A helical minibinder against a bacterial OsmC family protein

The surface that the binder covers on its target, a bacterial OsmC family protein, is made of one face of a helix and a neighbouring strand. A small hydrophobic patch lies on the helix, surrounded by charges of both signs. All structures here are models, and every gain or loss of binding comes from calculation, not experiment.

The target sequence is: MPTTLRADLEQEGPSTSKATVRSHTVFVDRPAAKGGADRGPAGGEYQLVALGGCFSSHLLAAIRAREAPISRVRVAVTGTMDGSPERFTAFTLSVDAVCDDRAVLEKLVLMAERACQVTNTLRQSTPIDVTVHARSASVV

The starting binder, 76 residues long, is: SAEELFAEFRRGAHRAHDIIMNGGDSEEAFRIFFEAAERFERLLEELGYSEEDRKLNKMRVDVYLDYLKEQYEAHR

Here is the predicted structure of the unmutated complex.
């Protein structure tokens, strides 16, 4: 049986929506530069959070399950927007962590990328690049 | 740059991984993978990257190869 996820959005102002997902709530808005109230990230910015968040959840789970010596994980996500109408034409995930064995980090990053449903979905239409930086424990 | 070349390699590697995951022709998957890897490693040498940089990037390719082999064994 397929699993269905749900988000409910309700208007909170001229440009502001309040989204509810299970027991959590967040605001979605437009930036002030585009005439919005700036009460939360724009929808496209939430797409970056979804990509990074899904990937990060899988990476962190893999680290825990293997008891890998990896800590202080940071993920930065960028998306390039172009075209009319606008769409994301490329994403980059930049992964940075404390790890003395770069090959171990690279493998867990690859595993997370291949397990992440957001990556699997977006890759069908948009290139996603991943970069990895392993910081030495002696430098931290 | 080496990262742009690696990104190209990754696209080929993901194509090979997808073939395996979808139950496709494993000989084709490994051919696609090795062609991408050989092109990447050759271009790094032609563009004058150091021996140290080439060894680091070979290790990165080997990570992707190990993953492909694991998925092949899992989907046999």
């Amino acid at each position: 049986m397929p699993t269905t996820l749900r988000a409910d959005l309700e208007q909170e102002g001229p440009s502001t929506s309040k989204a509810t997902v299970r027991s959590h709530t967040v605001f979605v808005d437009r930036p002030a530069a585009k005439g919005g109230a700036d009460r939360g990230p724009a929808g496209g910015e939430y797409q970056l959070v979804a990509l990074g968040g899904c990937f990060s959840s899988h990476l962190l789970a893999a680290i825990r399950a293997r008891e890998a010596p990896i800590s202080r994980v940071r993920v930065a996500v960028t998306g390039t927007m172009d075209g009319s109408p606008e769409r994301f034409t490329a994403f980059t995930l930049s992964v940075d962590a404390v790890c003395d064995d770069r090959a171990v980090l690279e493998k867990l990053v690859l595993m997370a990328e291949r397990a992440c449903q957001v990556t699997n979905t977006l890759r069908q239409s948009t290139p996603i690049d991943v970069t990895v930086h392993a910081r030495s424990a002696s430098v931290v | 740059s080496a990262e742009e070349l690696f990104a190209e390699f990754r696209r080929g590697a993901h194509r090979a991984h997808d073939i395996i995951m979808n139950g496709g022709d494993s000989e084709e998957a490994f051919r696609i993978f090795f062609e991408a890897a050989e092109r990447f490693e050759r271009l790094l040498e032609e563009l004058g990257y150091s021996e140290e940089d080439r060894k680091l990037n070979k290790m990165r390719v080997d990570v992707y190869l190990d993953y492909l082999k694991e998925q092949y064994e899992a989907h046999r």

Residues numbered above 100 in what follows belong to the target, and all others to the binder. The binder's first helix brings Arg10, Arg11, His14, His17 and Asp18 to the target's Leu110, Glu113, Arg114 and strand residues Ile128 to Val130. Its third helix lays Met59, Arg60, Val63, Tyr64, Tyr67 and Glu70 along the target helix from Arg102 to Arg114. Each round alters the running best, initially this starting design, and is compared with it.

Round one swaps arginine 60 to tyrosine and glutamate 70 to glutamine, and the variant is predicted to bind more weakly. In the starting design, Arg60 forms a salt bridge with the target's Glu106, despite lying near the like-charged Arg102, and Glu70 forms one with Lys107. Neutral side chains can make neither. The variant cannot be placed reliably on the target, so its contacts are unknown.

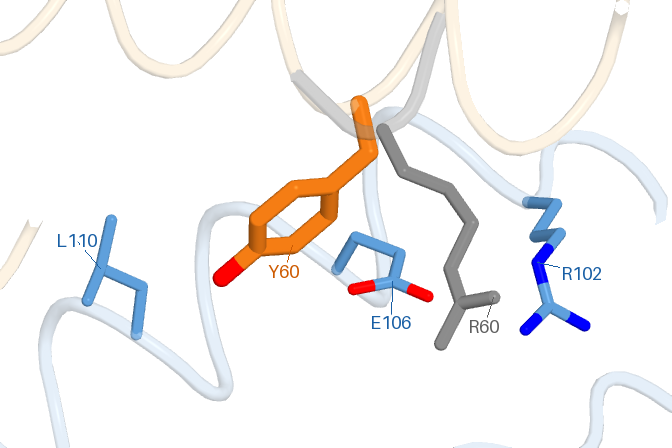
Arginine 60 to tyrosine, overlaid on the earlier pose near Arg102, Glu106 and Leu110, with the old side chain gray, the new one orange and target residues blue. The close-ups each come from a single predicted structure, whose polar contacts are dashed; the text goes by what most predictions agree on, which may be fewer bonds.

Round two changes only arginine 60 to histidine, and predicted binding weakens. Again the position on the target is uncertain. Histidine is shorter and mostly uncharged, which suggests that reaching Glu106 with a positive charge is worth more than relieving repulsion from Arg102.

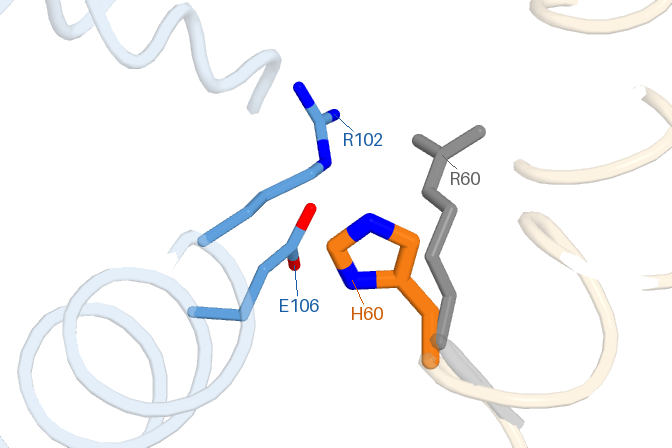
Arginine 60 to histidine, overlaid on the earlier pose beside Arg102 and Glu106.

In round three, arginine 10 to lysine with arginine 60 to tyrosine gives a design expected to bind more weakly. Arg10 pairs with the target's Glu113, hydrogen bonds to the backbone of Ile128 and rests against Val130. Lysine keeps the charge but lacks the broad guanidinium group that can serve several partners. With no dependable model of the complex, and Arg60 also gone, its share of the loss is unclear.

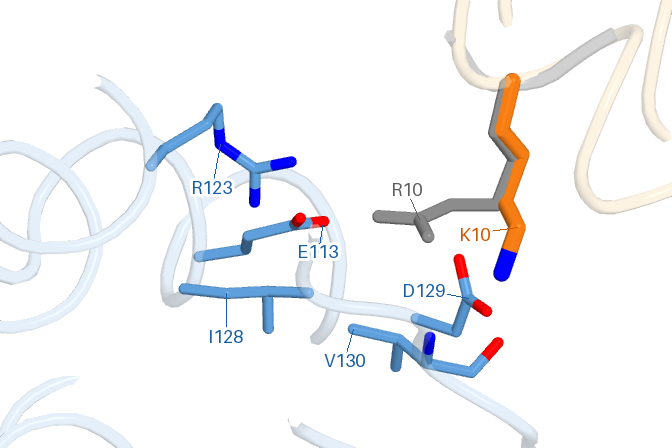
Arginine 10 to lysine, overlaid on the earlier pose near Glu113, Ile128, Asp129 and Val130.

Round four combines arginine 10 to proline with methionine 59 to glutamate, and is also predicted to bind more weakly. Proline cannot supply the polar contacts of Arg10 and tends to break a helix. Glutamate puts a charge where Met59 lay against the target's Arg102 and Ala103. Either could contribute, and no trustworthy placement emerges.

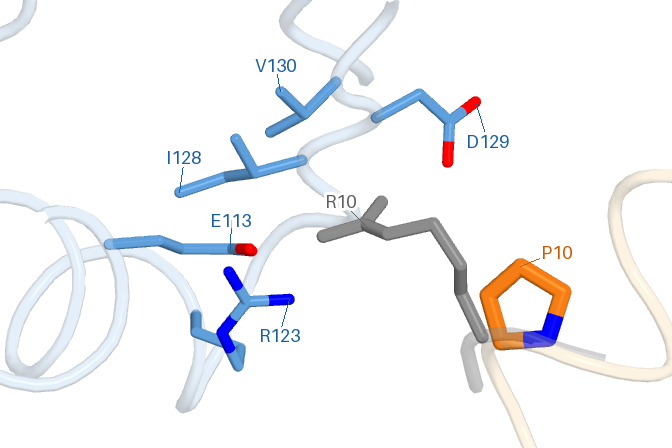
Arginine 10 to proline, overlaid on the earlier pose near Glu113, Ile128, Asp129 and Val130.

Round five swaps arginine 60 to glutamate and tyrosine 64 to isoleucine, lowering the predicted affinity. An acid at position 60 might suit Arg102, but it would face the acidic Glu106, while isoleucine may not reach Leu110 as the ring of Tyr64 does. These remain inferences, since the binding geometry is unresolved.

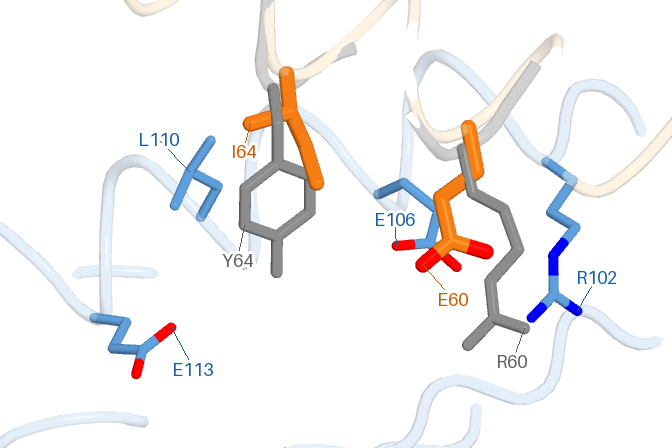
Arginine 60 to glutamate and tyrosine 64 to isoleucine, overlaid on the earlier pose near Arg102, Glu106, Leu110 and Glu113.

With aspartate 18 to serine and valine 63 to methionine, round six is computed to bind more weakly. Serine gives up the charge that pairs Asp18 with the target's Arg114. Val63 sits among Ala103, Glu106 and Lys107, where a longer side chain may be crowded. This complex is also too uncertain to read, and the starting design remains the running best.

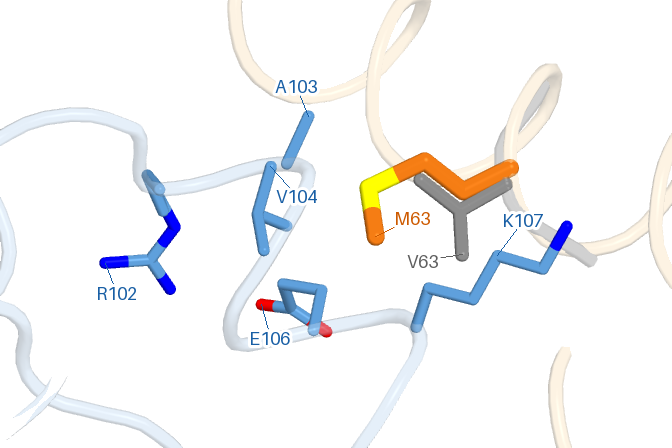
Valine 63 to methionine, overlaid on the earlier pose near Ala103, Glu106 and Lys107.

Round seven swaps leucine 56 to valine and leucine 68 to phenylalanine, and the result is predicted to bind more tightly. Both lie in the third helix. Leu56 only grazed the target's Arg102, and neither new side chain keeps steady contact with the target. The contacts do not explain the gain, though packing within the binder may have changed. Both swaps are carried forward.

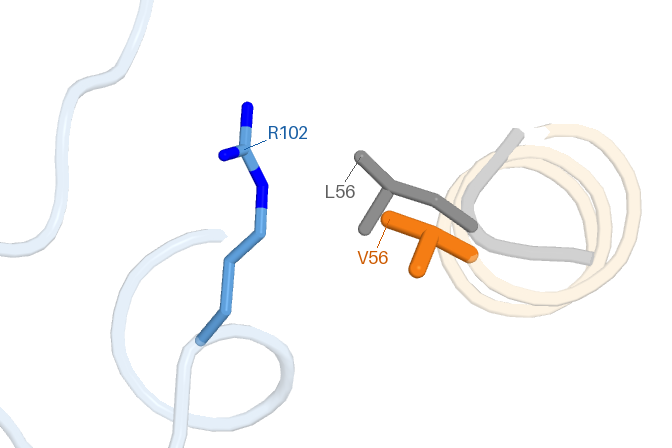
Leucine 56 to valine, with the target's Arg102.

In round eight, histidine 17 to phenylalanine and methionine 21 to glutamate yield a design predicted to bind far more tightly. In the running best, His17 hydrogen bonds to the target's Arg114 and leans against it. Phe17 trades that bond for a ring touching both Leu110 and Arg114. Met21 merely brushed Arg114, whereas Glu21 forms a salt bridge with it, and elsewhere Asp66 gains one with Lys107. Covering the hydrophobic patch while matching the adjacent charge plausibly accounts for the gain, though the two swaps cannot be separated. Both join the running best.

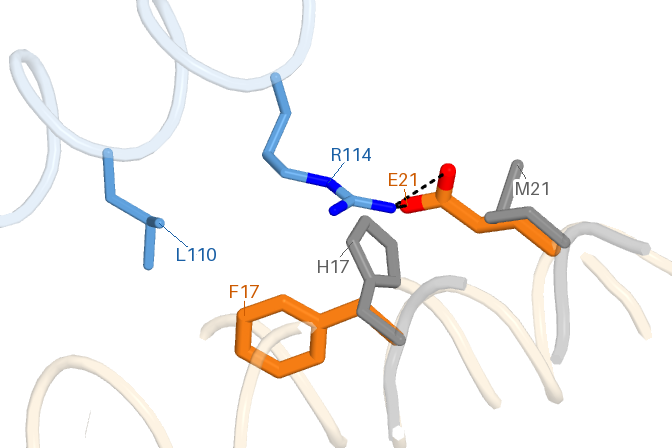
Histidine 17 to phenylalanine and methionine 21 to glutamate, with Leu110 and Arg114.

Round nine tries glutamate 21 to tryptophan with arginine 60 to histidine, and is expected to bind far more weakly. The swaps remove the charges that paired with the target's Arg114 and Glu106, and the modelled placement is unreliable. His60 was already unfavourable alone, so the cost of Trp21 is unknown.

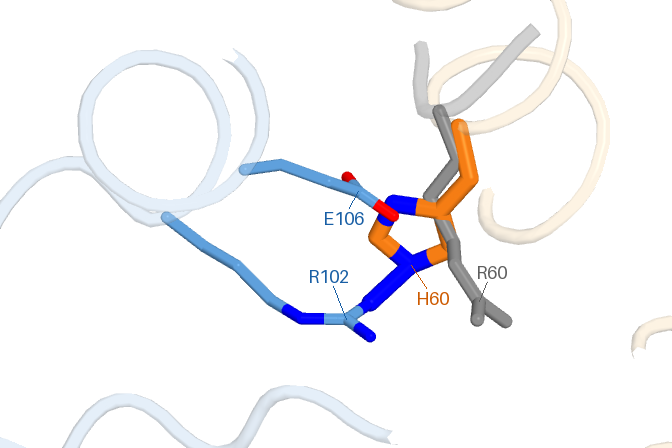
Arginine 60 to histidine, with Arg102 and Glu106.

Round ten swaps histidine 14 to arginine and arginine 60 to glutamate, and predicted binding is far weaker. His14 hydrogen bonds to both Glu113 and Arg114 of the target and nestles against them. Arginine there could be repelled by Arg114, as Glu60 could be by Glu106, but no reliable complex is available to show it.

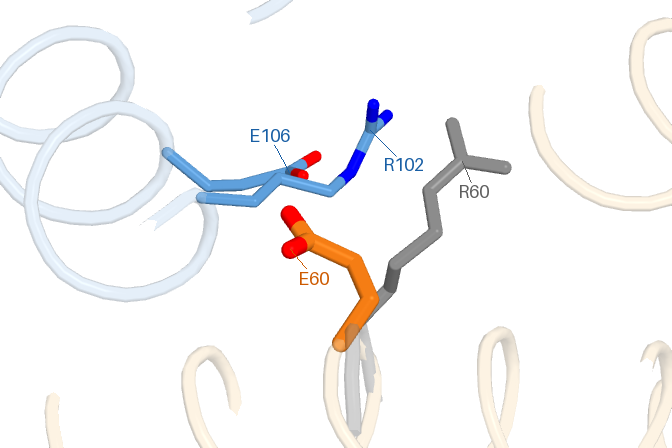
Arginine 60 to glutamate, overlaid on the earlier pose beside Arg102 and Glu106.

Phenylalanine 17 to glutamate and tyrosine 67 to phenylalanine, in round eleven, also leave the design predicted to bind far more weakly. Glutamate brings a charge to where Phe17 covered Leu110. Tyr67 lies across Leu110, Met111 and Arg114, and its replacement loses only a hydroxyl. The first change is chemically the harsher, but the variant's docking is uncertain and neither swap is isolated.

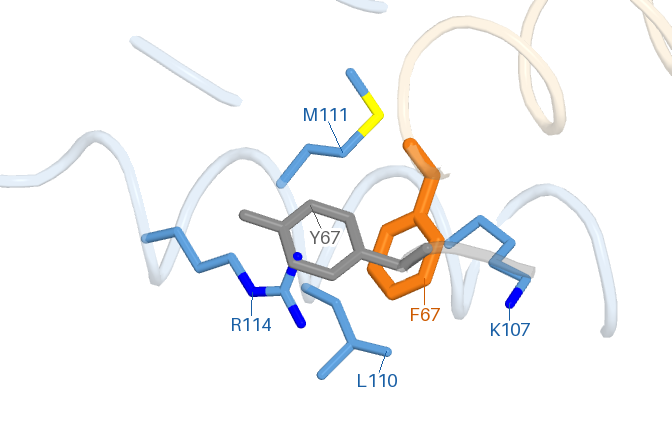
Tyrosine 67 to phenylalanine, with Lys107, Leu110, Met111 and Arg114.

Round twelve swaps methionine 59 to threonine, and predicted binding stays about the same. The shorter threonine loses touch with the target's Arg102 and Ala103, while Tyr64 gains contact with Glu106. The methionine's contacts therefore seem minor or easily offset. The running best keeps Met59.

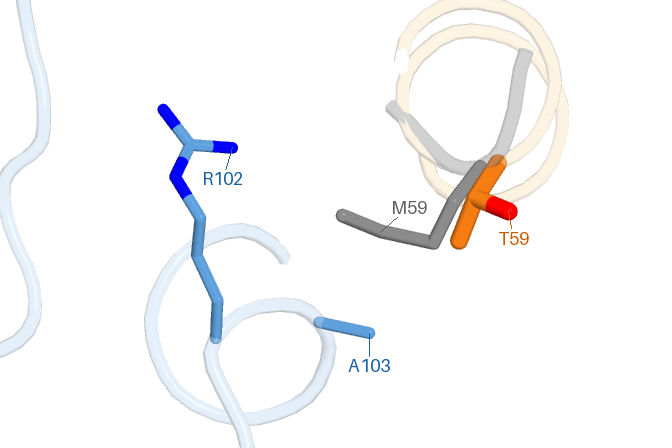
Methionine 59 to threonine, with Arg102 and Ala103.

In round thirteen, histidine 14 to methionine with tyrosine 64 to tryptophan is predicted to bind far more weakly. Met14 still lies against Glu113 and Arg114 but hydrogen bonds to neither. Trp64 keeps Leu110 and adds a hydrogen bond to Glu106, yet Phe17 loses Leu110 and Met59 loses Arg102 and Ala103. The missing histidine bonds, a shift forced by the larger ring, or both may be responsible.

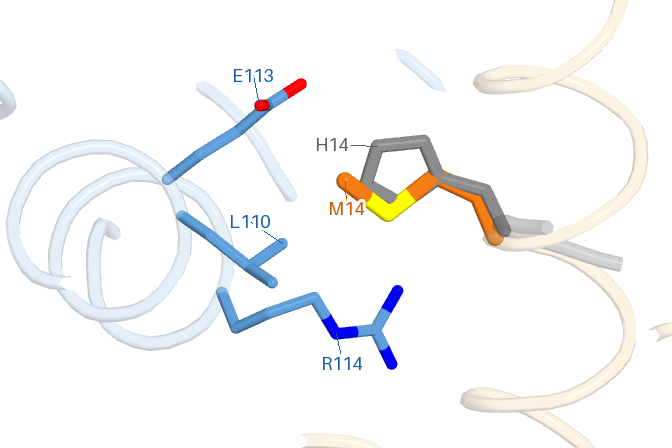
Histidine 14 to methionine, with Leu110, Glu113 and Arg114.

Round fourteen swaps glutamate 21 to asparagine and arginine 60 to leucine, giving weaker predicted binding. Asn21 only skims the target's Arg114, and Leu60 touches Arg102 and Glu106 with no charge to offer. Phe6 and Tyr64 make new contacts with Glu106, while Arg10 loses its pairing with Asp129 and Met59 leaves Arg102. The added contacts apparently do not repay the lost salt bridges.

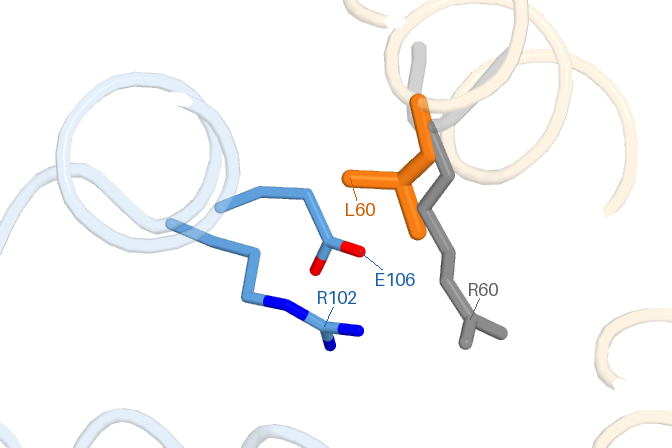
Arginine 60 to leucine, with Arg102 and Glu106.

Round fifteen, phenylalanine 17 to tyrosine with glutamate 70 to glutamine, is computed to bind more weakly. Tyr17 preserves the ring's contacts with Leu110 and Arg114. Gln70, however, scarcely reaches Lys107, and the salt bridge from Arg10 to Asp129 disappears. Lost charge pairing is the more visible explanation, although the added hydroxyl could also matter.

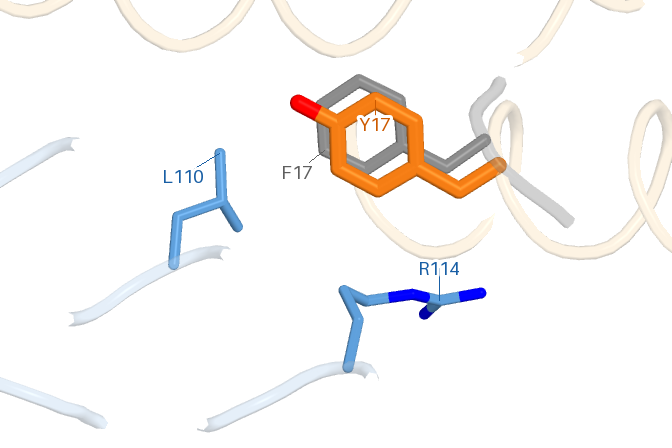
Phenylalanine 17 to tyrosine, with Leu110 and Arg114.

Round sixteen swaps phenylalanine 40 to alanine, and the design is predicted to bind more tightly. This position in the second helix has no steady contact with the target before or after. Elsewhere, Glu3 comes to rest against the target's Thr131, so removing the bulky ring may let the binder's helices settle differently. Ala40 is carried forward.

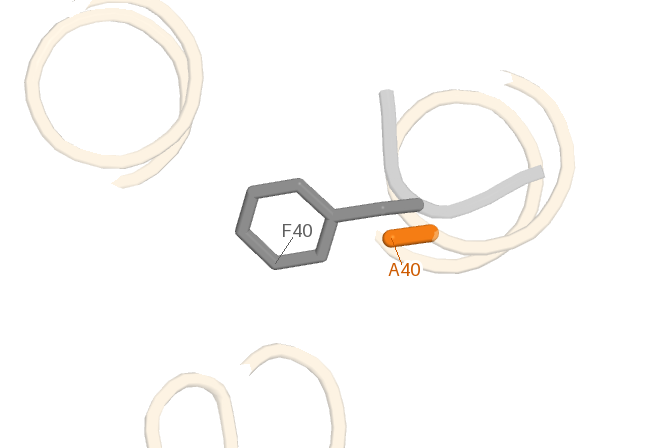
Phenylalanine 40 to alanine, with no target residue near enough to be drawn.

In round seventeen, asparagine 57 to tyrosine and lysine 69 to leucine reduce the predicted affinity. Neither of these third-helix positions holds a lasting contact with the target in either design, so the interface offers no explanation.

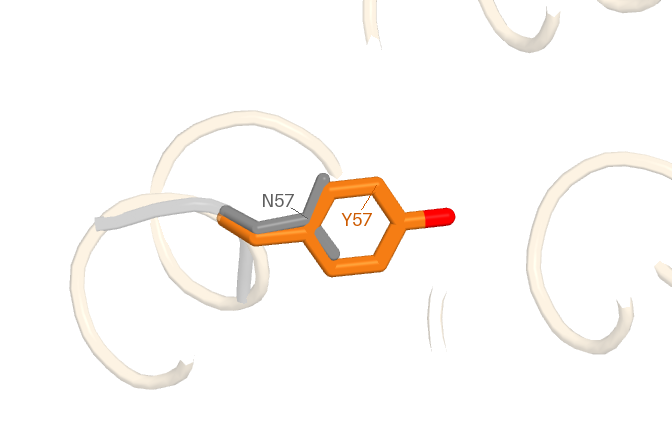
Asparagine 57 to tyrosine, with no target residue near enough to be drawn.

Round eighteen swaps aspartate 18 to asparagine and glutamate 70 to leucine, and is predicted to bind more weakly. Asp18 by now forms salt bridges with the target's Arg114 and Arg123, whereas Asn18 offers only a hydrogen bond to Arg114. Leu70 loses Lys107, Asp66 stops pairing with it, and Tyr67 slips from Lys107 and Met111. His14 now touches Arg123, but Arg10 also comes near that like charge. Removing acids that face basic residues probably loosens both helices' hold.

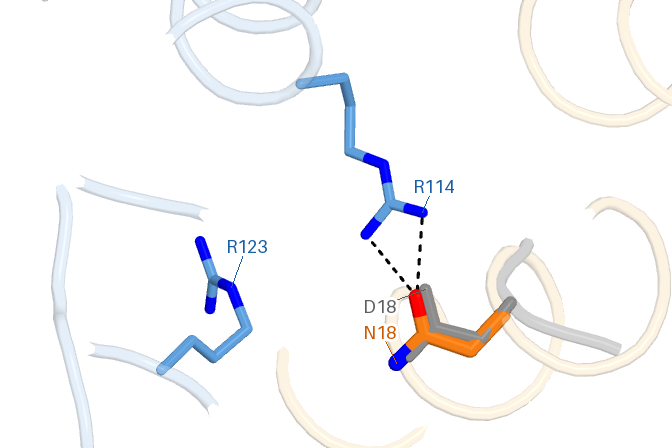
Aspartate 18 to asparagine, with Arg114 and Arg123.

The best design overall comes from round sixteen and carries Phe17, Glu21, Ala40, Val56 and Phe68. Its interface is modelled with confidence, and it is predicted to bind far more tightly than the starting design.

Its sequence is: SAEELFAEFRRGAHRAFDIIENGGDSEEAFRIFFEAAERAERLLEELGYSEEDRKVNKMRVDVYLDYFKEQYEAHR

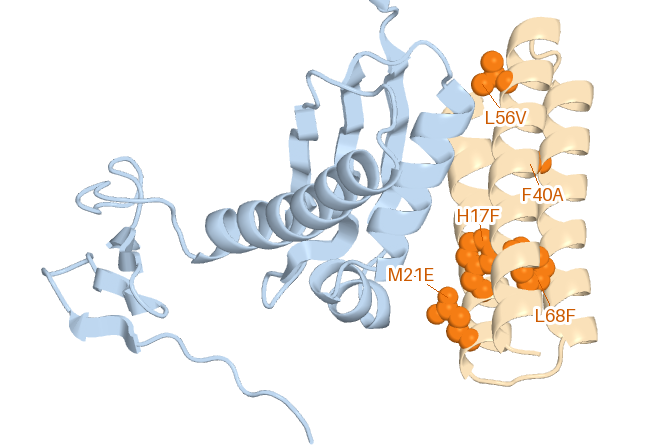
The whole final complex, with the target pale blue, the binder pale orange and the side chains that differ from the start as orange spheres.

For this target, the predictions favor a hydrophobic centre ringed by matched charges. The binder's Phe17, Tyr64 and Tyr67 cover the target's Leu110, with Tyr67 extending to Met111 and the compact Val63 lying over Ala103. Acids suit the basic rim: Asp18 and Glu21 face Arg114, Asp18 also reaches Arg123, and Asp66 and Glu70 face Lys107. Arginines suit the acidic sites, with Arg60 at Glu106, Arg10 between Glu113 and Asp129, and Arg11 at Asp129. Position 14 appears to need a polar side chain like histidine that can hydrogen bond to both Glu113 and Arg114.

The predictions disfavor neutralising or reversing these charges, and every variant lacking Arg60 fares worse despite the nearby Arg102. They also caution against a charge at position 17 or extra bulk at 63 and 64, although most of this evidence comes from paired swaps. Position 59 tolerates threonine, and positions off the interface deserve attention, since Ala40 and the pair of Val56 and Phe68 improve predicted binding without steadily touching the target.